Side-chain swaps in a nanobody designed against a ferredoxin

The target is a ferredoxin from an Acidiferrobacteraceae bacterium.

Target sequence: MTEWVDVVEKNTIEVGEVFVVELEGTDVAIFNVSGEFYAIQDICTHDGSEISTGCVFEHVIECPHHGAQFDIRTGAVLQAPAYEAIRTFPVRVEKGMIQVLNDDGSR

Starting nanobody sequence: DVQLVESGGGLVQPGGSLRLSCAASESFLFKIQAAWYRQGPGEQRELVAVIIRTGRLHYADSVKGRFTISRDNAKNMVYLLMSNLRPEDTAVYYCNRGRGGPWGQGTQVTVSS

Folding the sequences together gives this model.
Amino acid sequence: MTEWVDVVEKNTIEVGEVFVVELEGTDVAIFNVSGEFYAIQDICTHDGSEISTGCVFEHVIECPHHGAQFDIRTGAVLQAPAYEAIRTFPVRVEKGMIQVLNDDGSR
Amino acid sequence: DVQLVESGGGLVQPGGSLRLSCAASESFLFKIQAAWYRQGPGEQRELVAVIIRTGRLHYADSVKGRFTISRDNAKNMVYLLMSNLRPEDTAVYYCNRGRGGPWGQGTQVTVSS
């Protein structure tokens, strides 16, 4: 039920990069920001497009379509036209593997 | 719906080479990552090679220096050039955007010992 899922080796995602995986029907984008990993659902809440195609600066991801901005750490909306936060997932590194917590989105 | 079709597998002698191909029905591979995975008998599917969105290449340690991933965006194709093949490379090979679906049928590579 709630469990950590191995998704990819740590060194697959270098600083500034993004890697997308599917967890139980949900696409999850994993970002390496300054050596720390964050995971958010791969969706722009404004138009439903893939957020992973956007530009990352600091802890901000900007949707390439209409410029909505979200905080990668929290999923919070930082700039219109989005109004809803993106779902986030806990992430950790264990024995060289990036793991994401599959907890049904209660967080 | 995206369809992925792997081809180019077969039976090969140790030390031989094969070139796998993956045809995608949509051009979205240019916007996202592309990867090759393999699954041996009784094993979990493992990442073999990936081209990430920035164009950087990453390989599993077990194939590094022997395999080369590439893509041709004009044709919606991803390739895996396999050289110096070994019996432990025997597996069904799959292309994919990432870890999850959709998956194609895969292409069988068998390296005779």

All structures and outcomes described here are a model's predictions, and none has been checked by experiment.

The first variant, H58L (numbering runs sequentially along each chain), ranks lower than the starting design, which remains the incumbent, the best design so far. The binder's His58, in the CDR2 loop, rests against the target's Asn11 and Thr12 and hydrogen-bonds to Thr12. Leucine cannot form that bond, which may be why the model finds no convincing bound position for the variant.

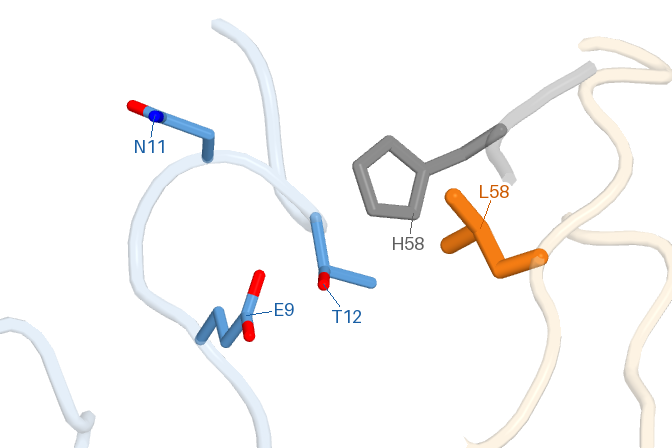
H58L is shown with the old side chain in gray, the new one in orange, and target residues Glu9, Asn11 and Thr12 in blue. Here and below, any dashes link polar atoms that lie close in one sampled model; the text follows the consensus of the predictions, so the two can differ.

With Q33I, predicted binding is reduced. The binder's Gln33, in CDR1, lies against the target's Phe19 and Val20 and hydrogen-bonds to the backbone of Val20. Isoleucine might seem to suit such hydrophobic neighbors, but it has no polar group to offer the backbone, and the variant cannot be placed reliably.

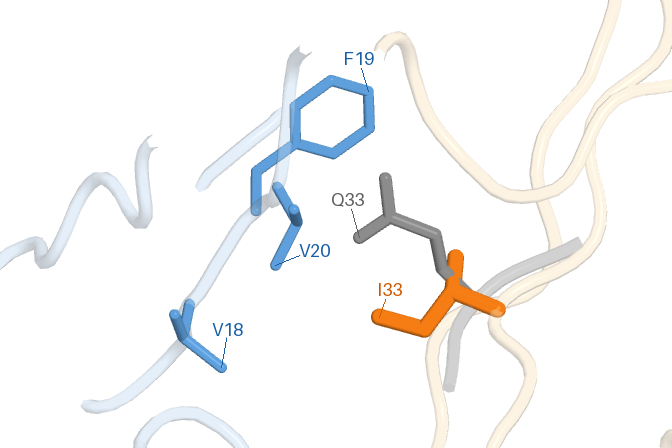
Q33I is laid onto the earlier design's pose beside target residues Val18, Phe19 and Val20.

T54D makes the nanobody less likely to bind, by the model. Thr54 of CDR2 only grazes the target's Glu17, and with aspartate there the predicted complex becomes uncertain. Repulsion between neighboring carboxylates is a plausible cause.

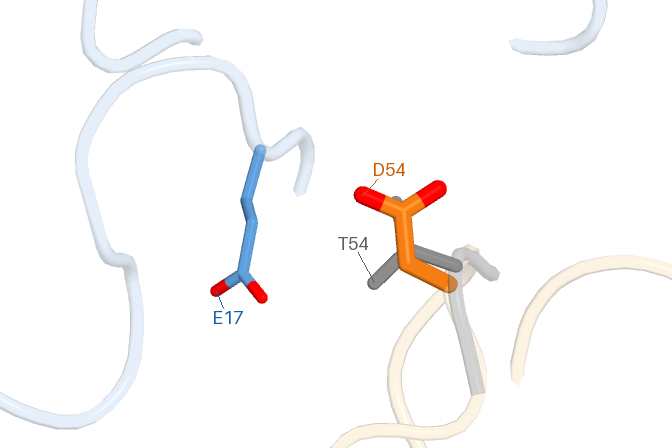
T54D appears with target residue Glu17.

Q33N ranks far higher and becomes the incumbent. Asparagine keeps glutamine's amide on a side chain one carbon shorter. It retains the contact with the target's Phe19 and the hydrogen bond to the Val20 backbone, though it no longer packs against Val20. Nearby, the binder's Ile32 now meets target Val20 and Ser52, and its Lys31 meets target Thr53. The shorter side chain may let CDR1 settle closer, apparently outweighing the loss of hydrogen bonds from binder His58 to target Thr12 and binder Gly101 to target Glu22, and of a salt bridge from binder Arg97 to target Glu50.

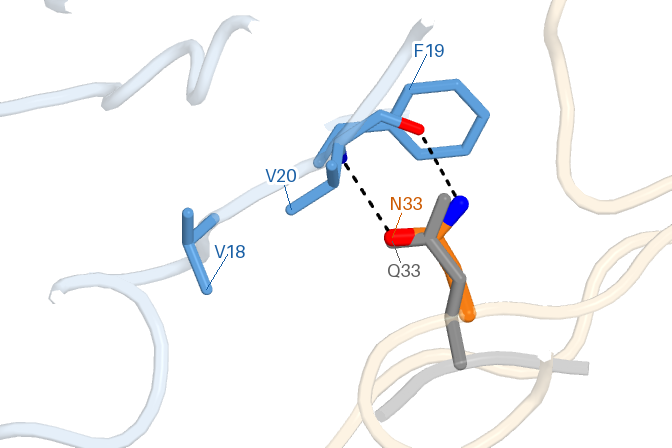
Q33N is shown beside target residues Val18, Phe19 and Val20.

V50K sharply reduces predicted binding relative to this new incumbent. Val50, in CDR2, sits against the target's Thr12, while the lysine variant has no dependable binding mode. Although the target is acidic, a long, charged side chain probably fits poorly in a spot suited to compact valine.

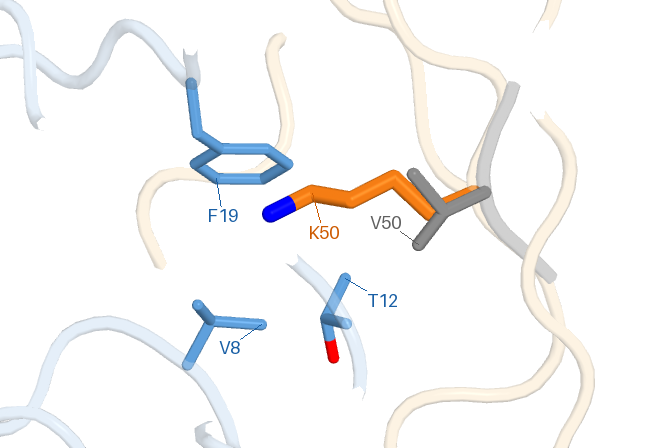
V50K is overlaid on the earlier design's pose with target residues Val8, Thr12 and Phe19.

R56T ranks far lower. Arg56 of CDR2 lies along the target's Glu14 and Glu17, forms salt bridges with both, and hydrogen-bonds to the backbone of Thr12. Threonine has neither the charge nor the reach for this, which likely explains why the model cannot settle on a complex.

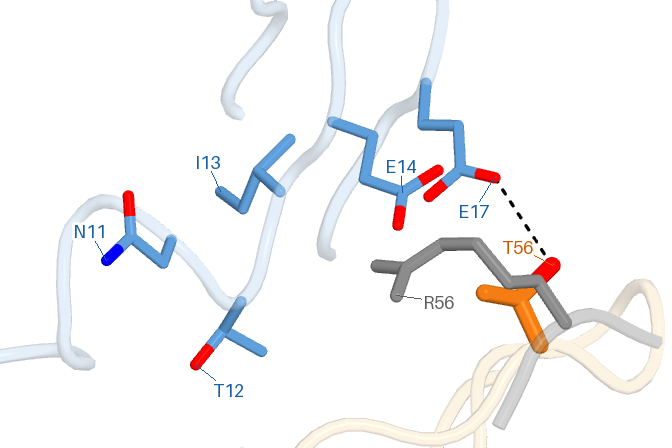
R56T appears among target residues Asn11, Thr12, Ile13, Glu14 and Glu17.

After I52P, the model considers binding much less likely. The binder's Ile52, in CDR2, presses against the target's Glu17 and Phe19, and no clear arrangement emerges with proline. Its ring may cover that surface less well, distort the loop's backbone, or both.

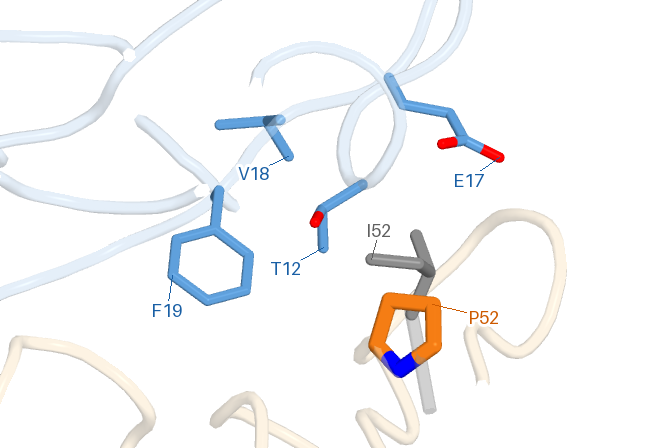
I52P is laid onto the earlier design's pose near target residues Thr12, Glu17, Val18 and Phe19.

Predicted binding is greatly reduced by R53E. Arg53 of CDR2 donates hydrogen bonds to the target's backbone at Ser52 and Gly54. Glutamate instead lies against target Glu17 and Val18, bonding to the Val18 backbone. The binder gains contacts elsewhere through Ile52, Thr54 and Gly100, but its Lys31 loses a salt bridge to target Glu50 and contact with target Thr53, and its Arg56 stops packing against Glu17. New contacts evidently need not mean improvement, perhaps because here they come with a negative charge on an acidic surface.

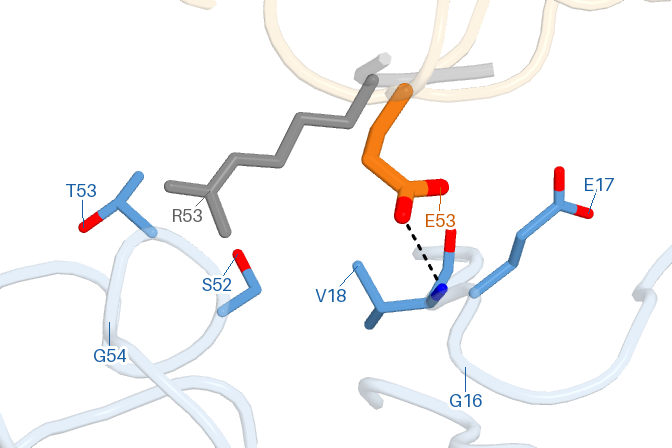
R53E is shown with target residues Gly16, Glu17, Val18, Ser52, Thr53 and Gly54.

The G98I variant ranks far below the incumbent. Gly98, in CDR3, only brushes the target's Phe19 and Val21, whereas isoleucine nestles against both and against Val8. The binder's Arg99 and Gly101 also gain backbone hydrogen bonds to target Glu22. However, binder Asn33 loses contact with Phe19, and binder Lys31 with target Thr53, suggesting that filling this space unseats CDR1.

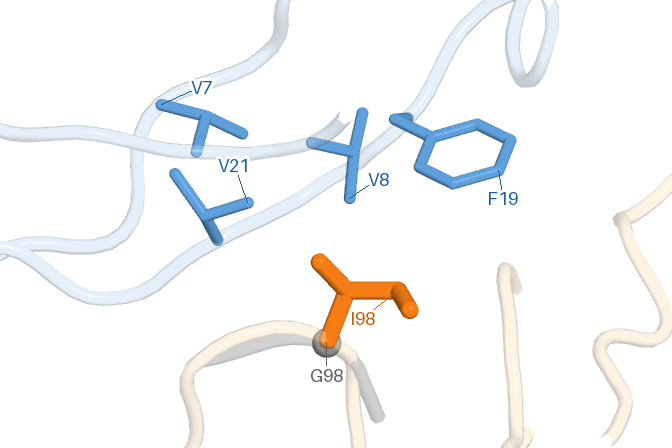
G98I appears beside target residues Val7, Val8, Phe19 and Val21.

I32L brings a large reduction in predicted binding. Ile32 of CDR1 fits among the target's Val18, Val20, Ser52 and Thr53, and the leucine variant cannot be positioned with confidence. The two side chains share size and hydrophobicity, so the position of the branch is probably what matters.

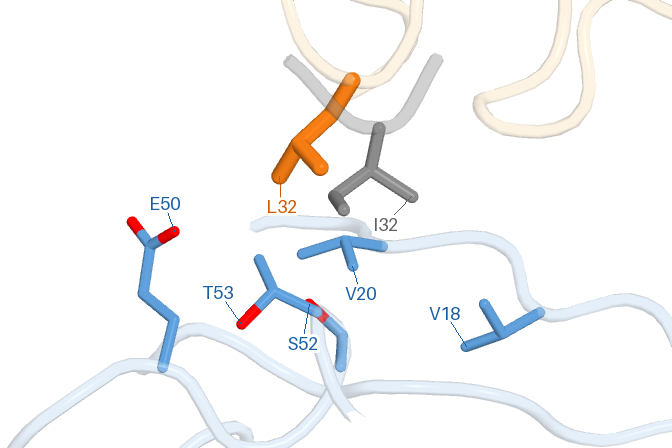
I32L is shown among target residues Val18, Val20, Glu50, Ser52 and Thr53.

By the model, R97Y is much less likely to bind. The binder's Arg97, in CDR3, leans on the target's Val20 and forms a salt bridge with Asp27. Tyrosine could supply packing surface but no positive charge, a likely reason that the variant yields no trustworthy complex.

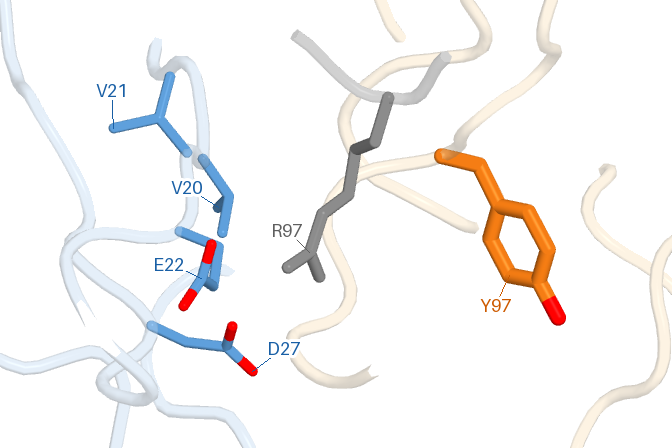
R97Y appears with target residues Val20, Val21, Glu22 and Asp27.

I52Q ranks far lower. The swap puts a polar amide where the binder's isoleucine covers the target's Glu17 and Phe19, and the bound arrangement becomes uncertain. Together with the proline result, this suggests a need for a fairly large hydrophobic side chain.

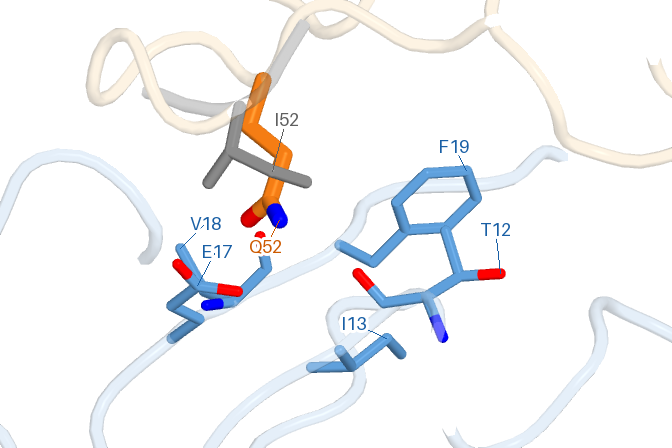
I52Q is overlaid on the earlier design's pose with target residues Thr12, Ile13, Glu17, Val18 and Phe19.

With R97I, predicted binding drops steeply. Isoleucine could in principle suit the target's Val20, yet the model finds no firm placement. Aromatic and aliphatic replacements have now both fared badly, pointing to arginine's salt bridge with target Asp27 as the important feature.

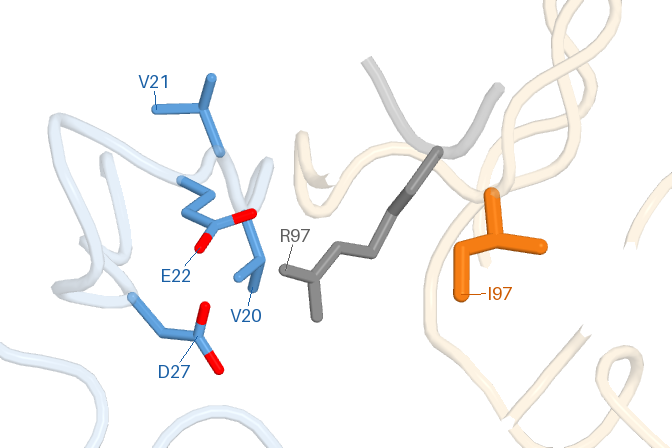
R97I is shown beside target residues Val20, Val21, Glu22 and Asp27.

R99Y falls far below the incumbent in rank. At this stage Arg99 of CDR3 makes only glancing contact with the target's Val21, and the tyrosine variant has no well-defined complex. That slight contact does not explain so large an effect, though losing a positive charge near an acidic target may contribute.

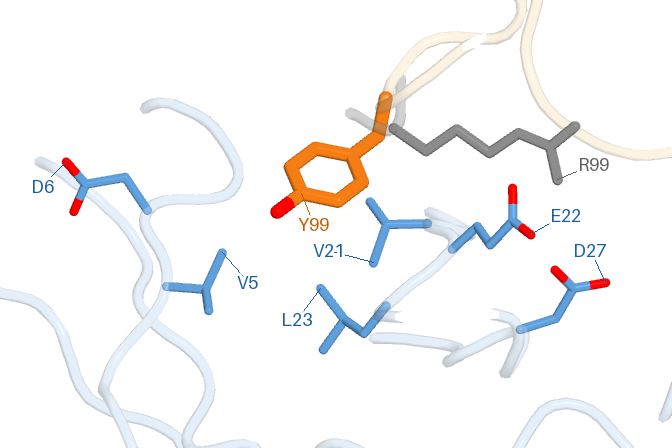
R99Y appears with target residues Val5, Asp6, Val21, Glu22, Leu23 and Asp27.

N33L leaves the nanobody much less likely to bind, according to the model. Leucine resembles the binder's Asn33 in shape and might cover the target's Phe19, but it cannot hydrogen-bond to the Val20 backbone, and no reliable placement results. As with isoleucine earlier, the missing amide is the probable cause.

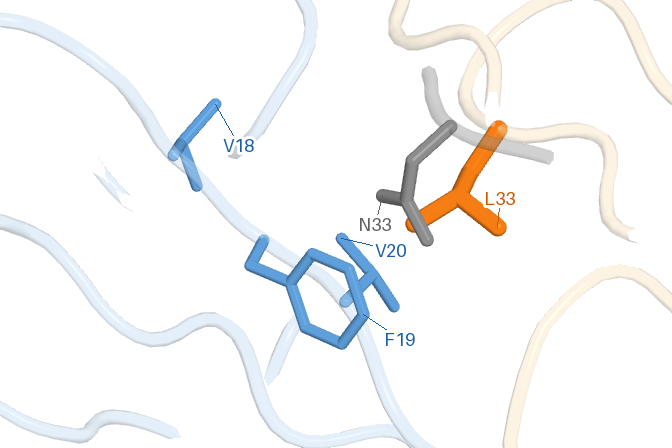
N33L is shown with target residues Val18, Phe19 and Val20.

L29Y improves predicted binding and is carried forward with Q33N in the new incumbent. Leu29, in CDR1, has no consistent contact with the target, while tyrosine just reaches the target's Glu22. The binder's Gly101 also gains a backbone-to-backbone hydrogen bond with Glu22. Because the tyrosine's own contact is so light, the benefit may be indirect, through the positioning of CDR3.

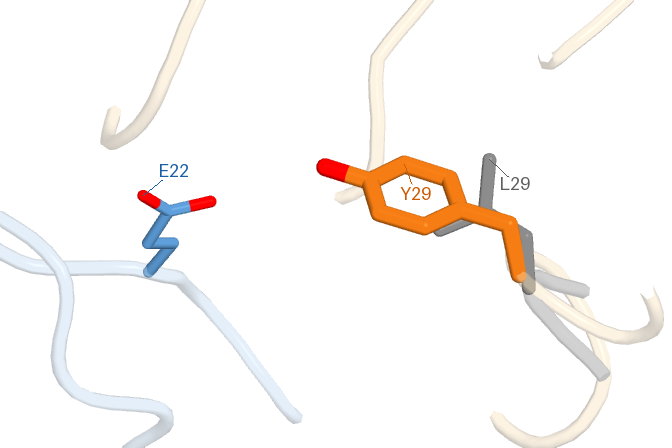
L29Y appears beside target residue Glu22.

Against the Q33N+L29Y incumbent, G98R ranks far lower. The binder's Gly98 skims the target's Val7, Phe19 and Val21, and with arginine the model loses confidence in the complex. Since hydrophobic isoleucine also does poorly here, bulk or lost backbone flexibility is a better explanation than charge alone.

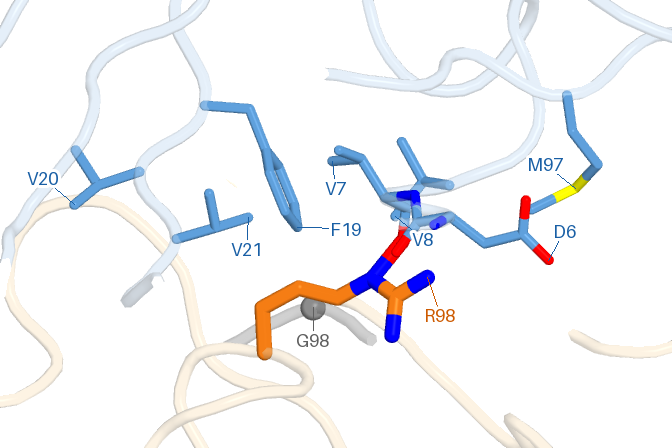
G98R is shown among target residues Asp6, Val7, Val8, Phe19, Val20, Val21 and Met97.

Predicted binding is essentially unchanged by I52L, so the incumbent stays. Leucine covers the target's Glu17 and Phe19 as isoleucine does. Added contacts between binder Asn33 and target Val20, and between binder Arg53 and target Val18, bring no clear benefit. Unlike binder position 32, this site appears to accept either branching pattern.

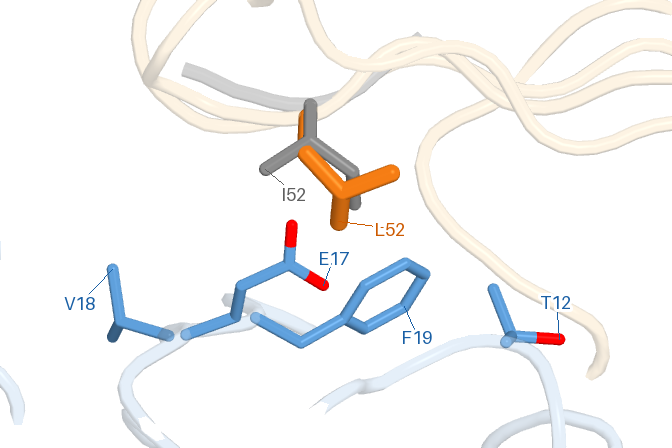
I52L appears with target residues Thr12, Glu17, Val18 and Phe19.

R56K greatly reduces predicted binding. Lysine keeps the packing and salt bridge with the target's Glu14, but loses arginine's hold on Glu17 and the Thr12 backbone. Also lost are the hydrogen bonds from binder Arg53 to target Gly54 and binder Gly101 to target Glu22, and the contact of binder His58 with target Asn11. Positive charge alone seems insufficient, probably because arginine's broad guanidinium group can engage several partners at once.

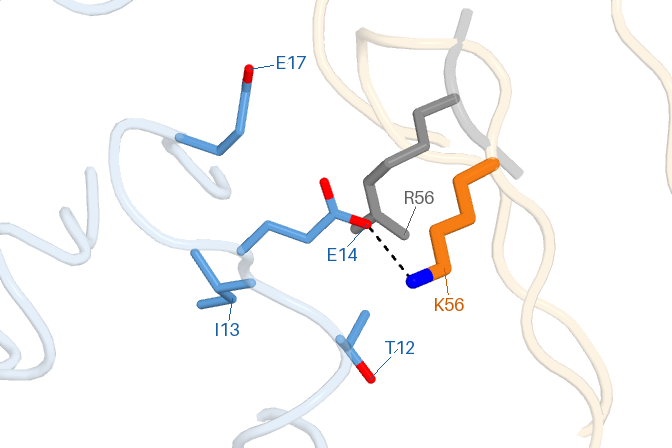
R56K is shown beside target residues Thr12, Ile13, Glu14 and Glu17.

The best design overall is Q33N+L29Y, which ranks far higher than the start and has a confidently predicted interface.

Final sequence: DVQLVESGGGLVQPGGSLRLSCAASESFYFKINAAWYRQGPGEQRELVAVIIRTGRLHYADSVKGRFTISRDNAKNMVYLLMSNLRPEDTAVYYCNRGRGGPWGQGTQVTVSS

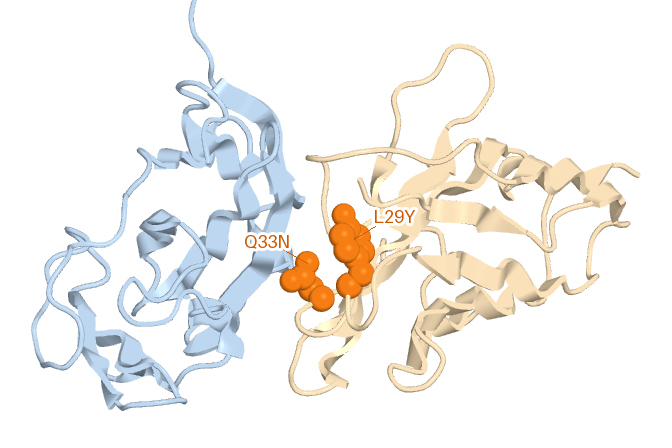
The whole final complex shows the target in pale blue and the binder in pale orange, with the Q33N+L29Y side chains as orange spheres.

The predictions favor a binder that fits closely over the target's hydrophobic strand from Val18 to Val21 while also bonding to its backbone. On the binder, that means a short amide at Asn33, isoleucine at position 32, isoleucine or leucine at 52, compact Val50 and glycine at 98. Tyr29 helps at the edge, possibly by supporting the backbone bond between binder Gly101 and target Glu22.

Around this core, the model prefers basic binder residues facing the target's acids: Arg56 with Glu14 and Glu17, Arg97 with Asp27, and, in the final complex, Arg99 with Glu9. The binder's Lys31 likewise pairs with target Glu50, though no swap tests it. Binder Arg53 is worth keeping for its bonds to the target's backbone, as is His58 beside target Asn11 and Thr12. The predictions argue against acidic side chains at binder positions 53 and 54, hydrophobic replacements for the amide at 33, lysine at 50, proline or glutamine at 52, bulk at 98, and giving up any of these arginines, even for lysine at 56.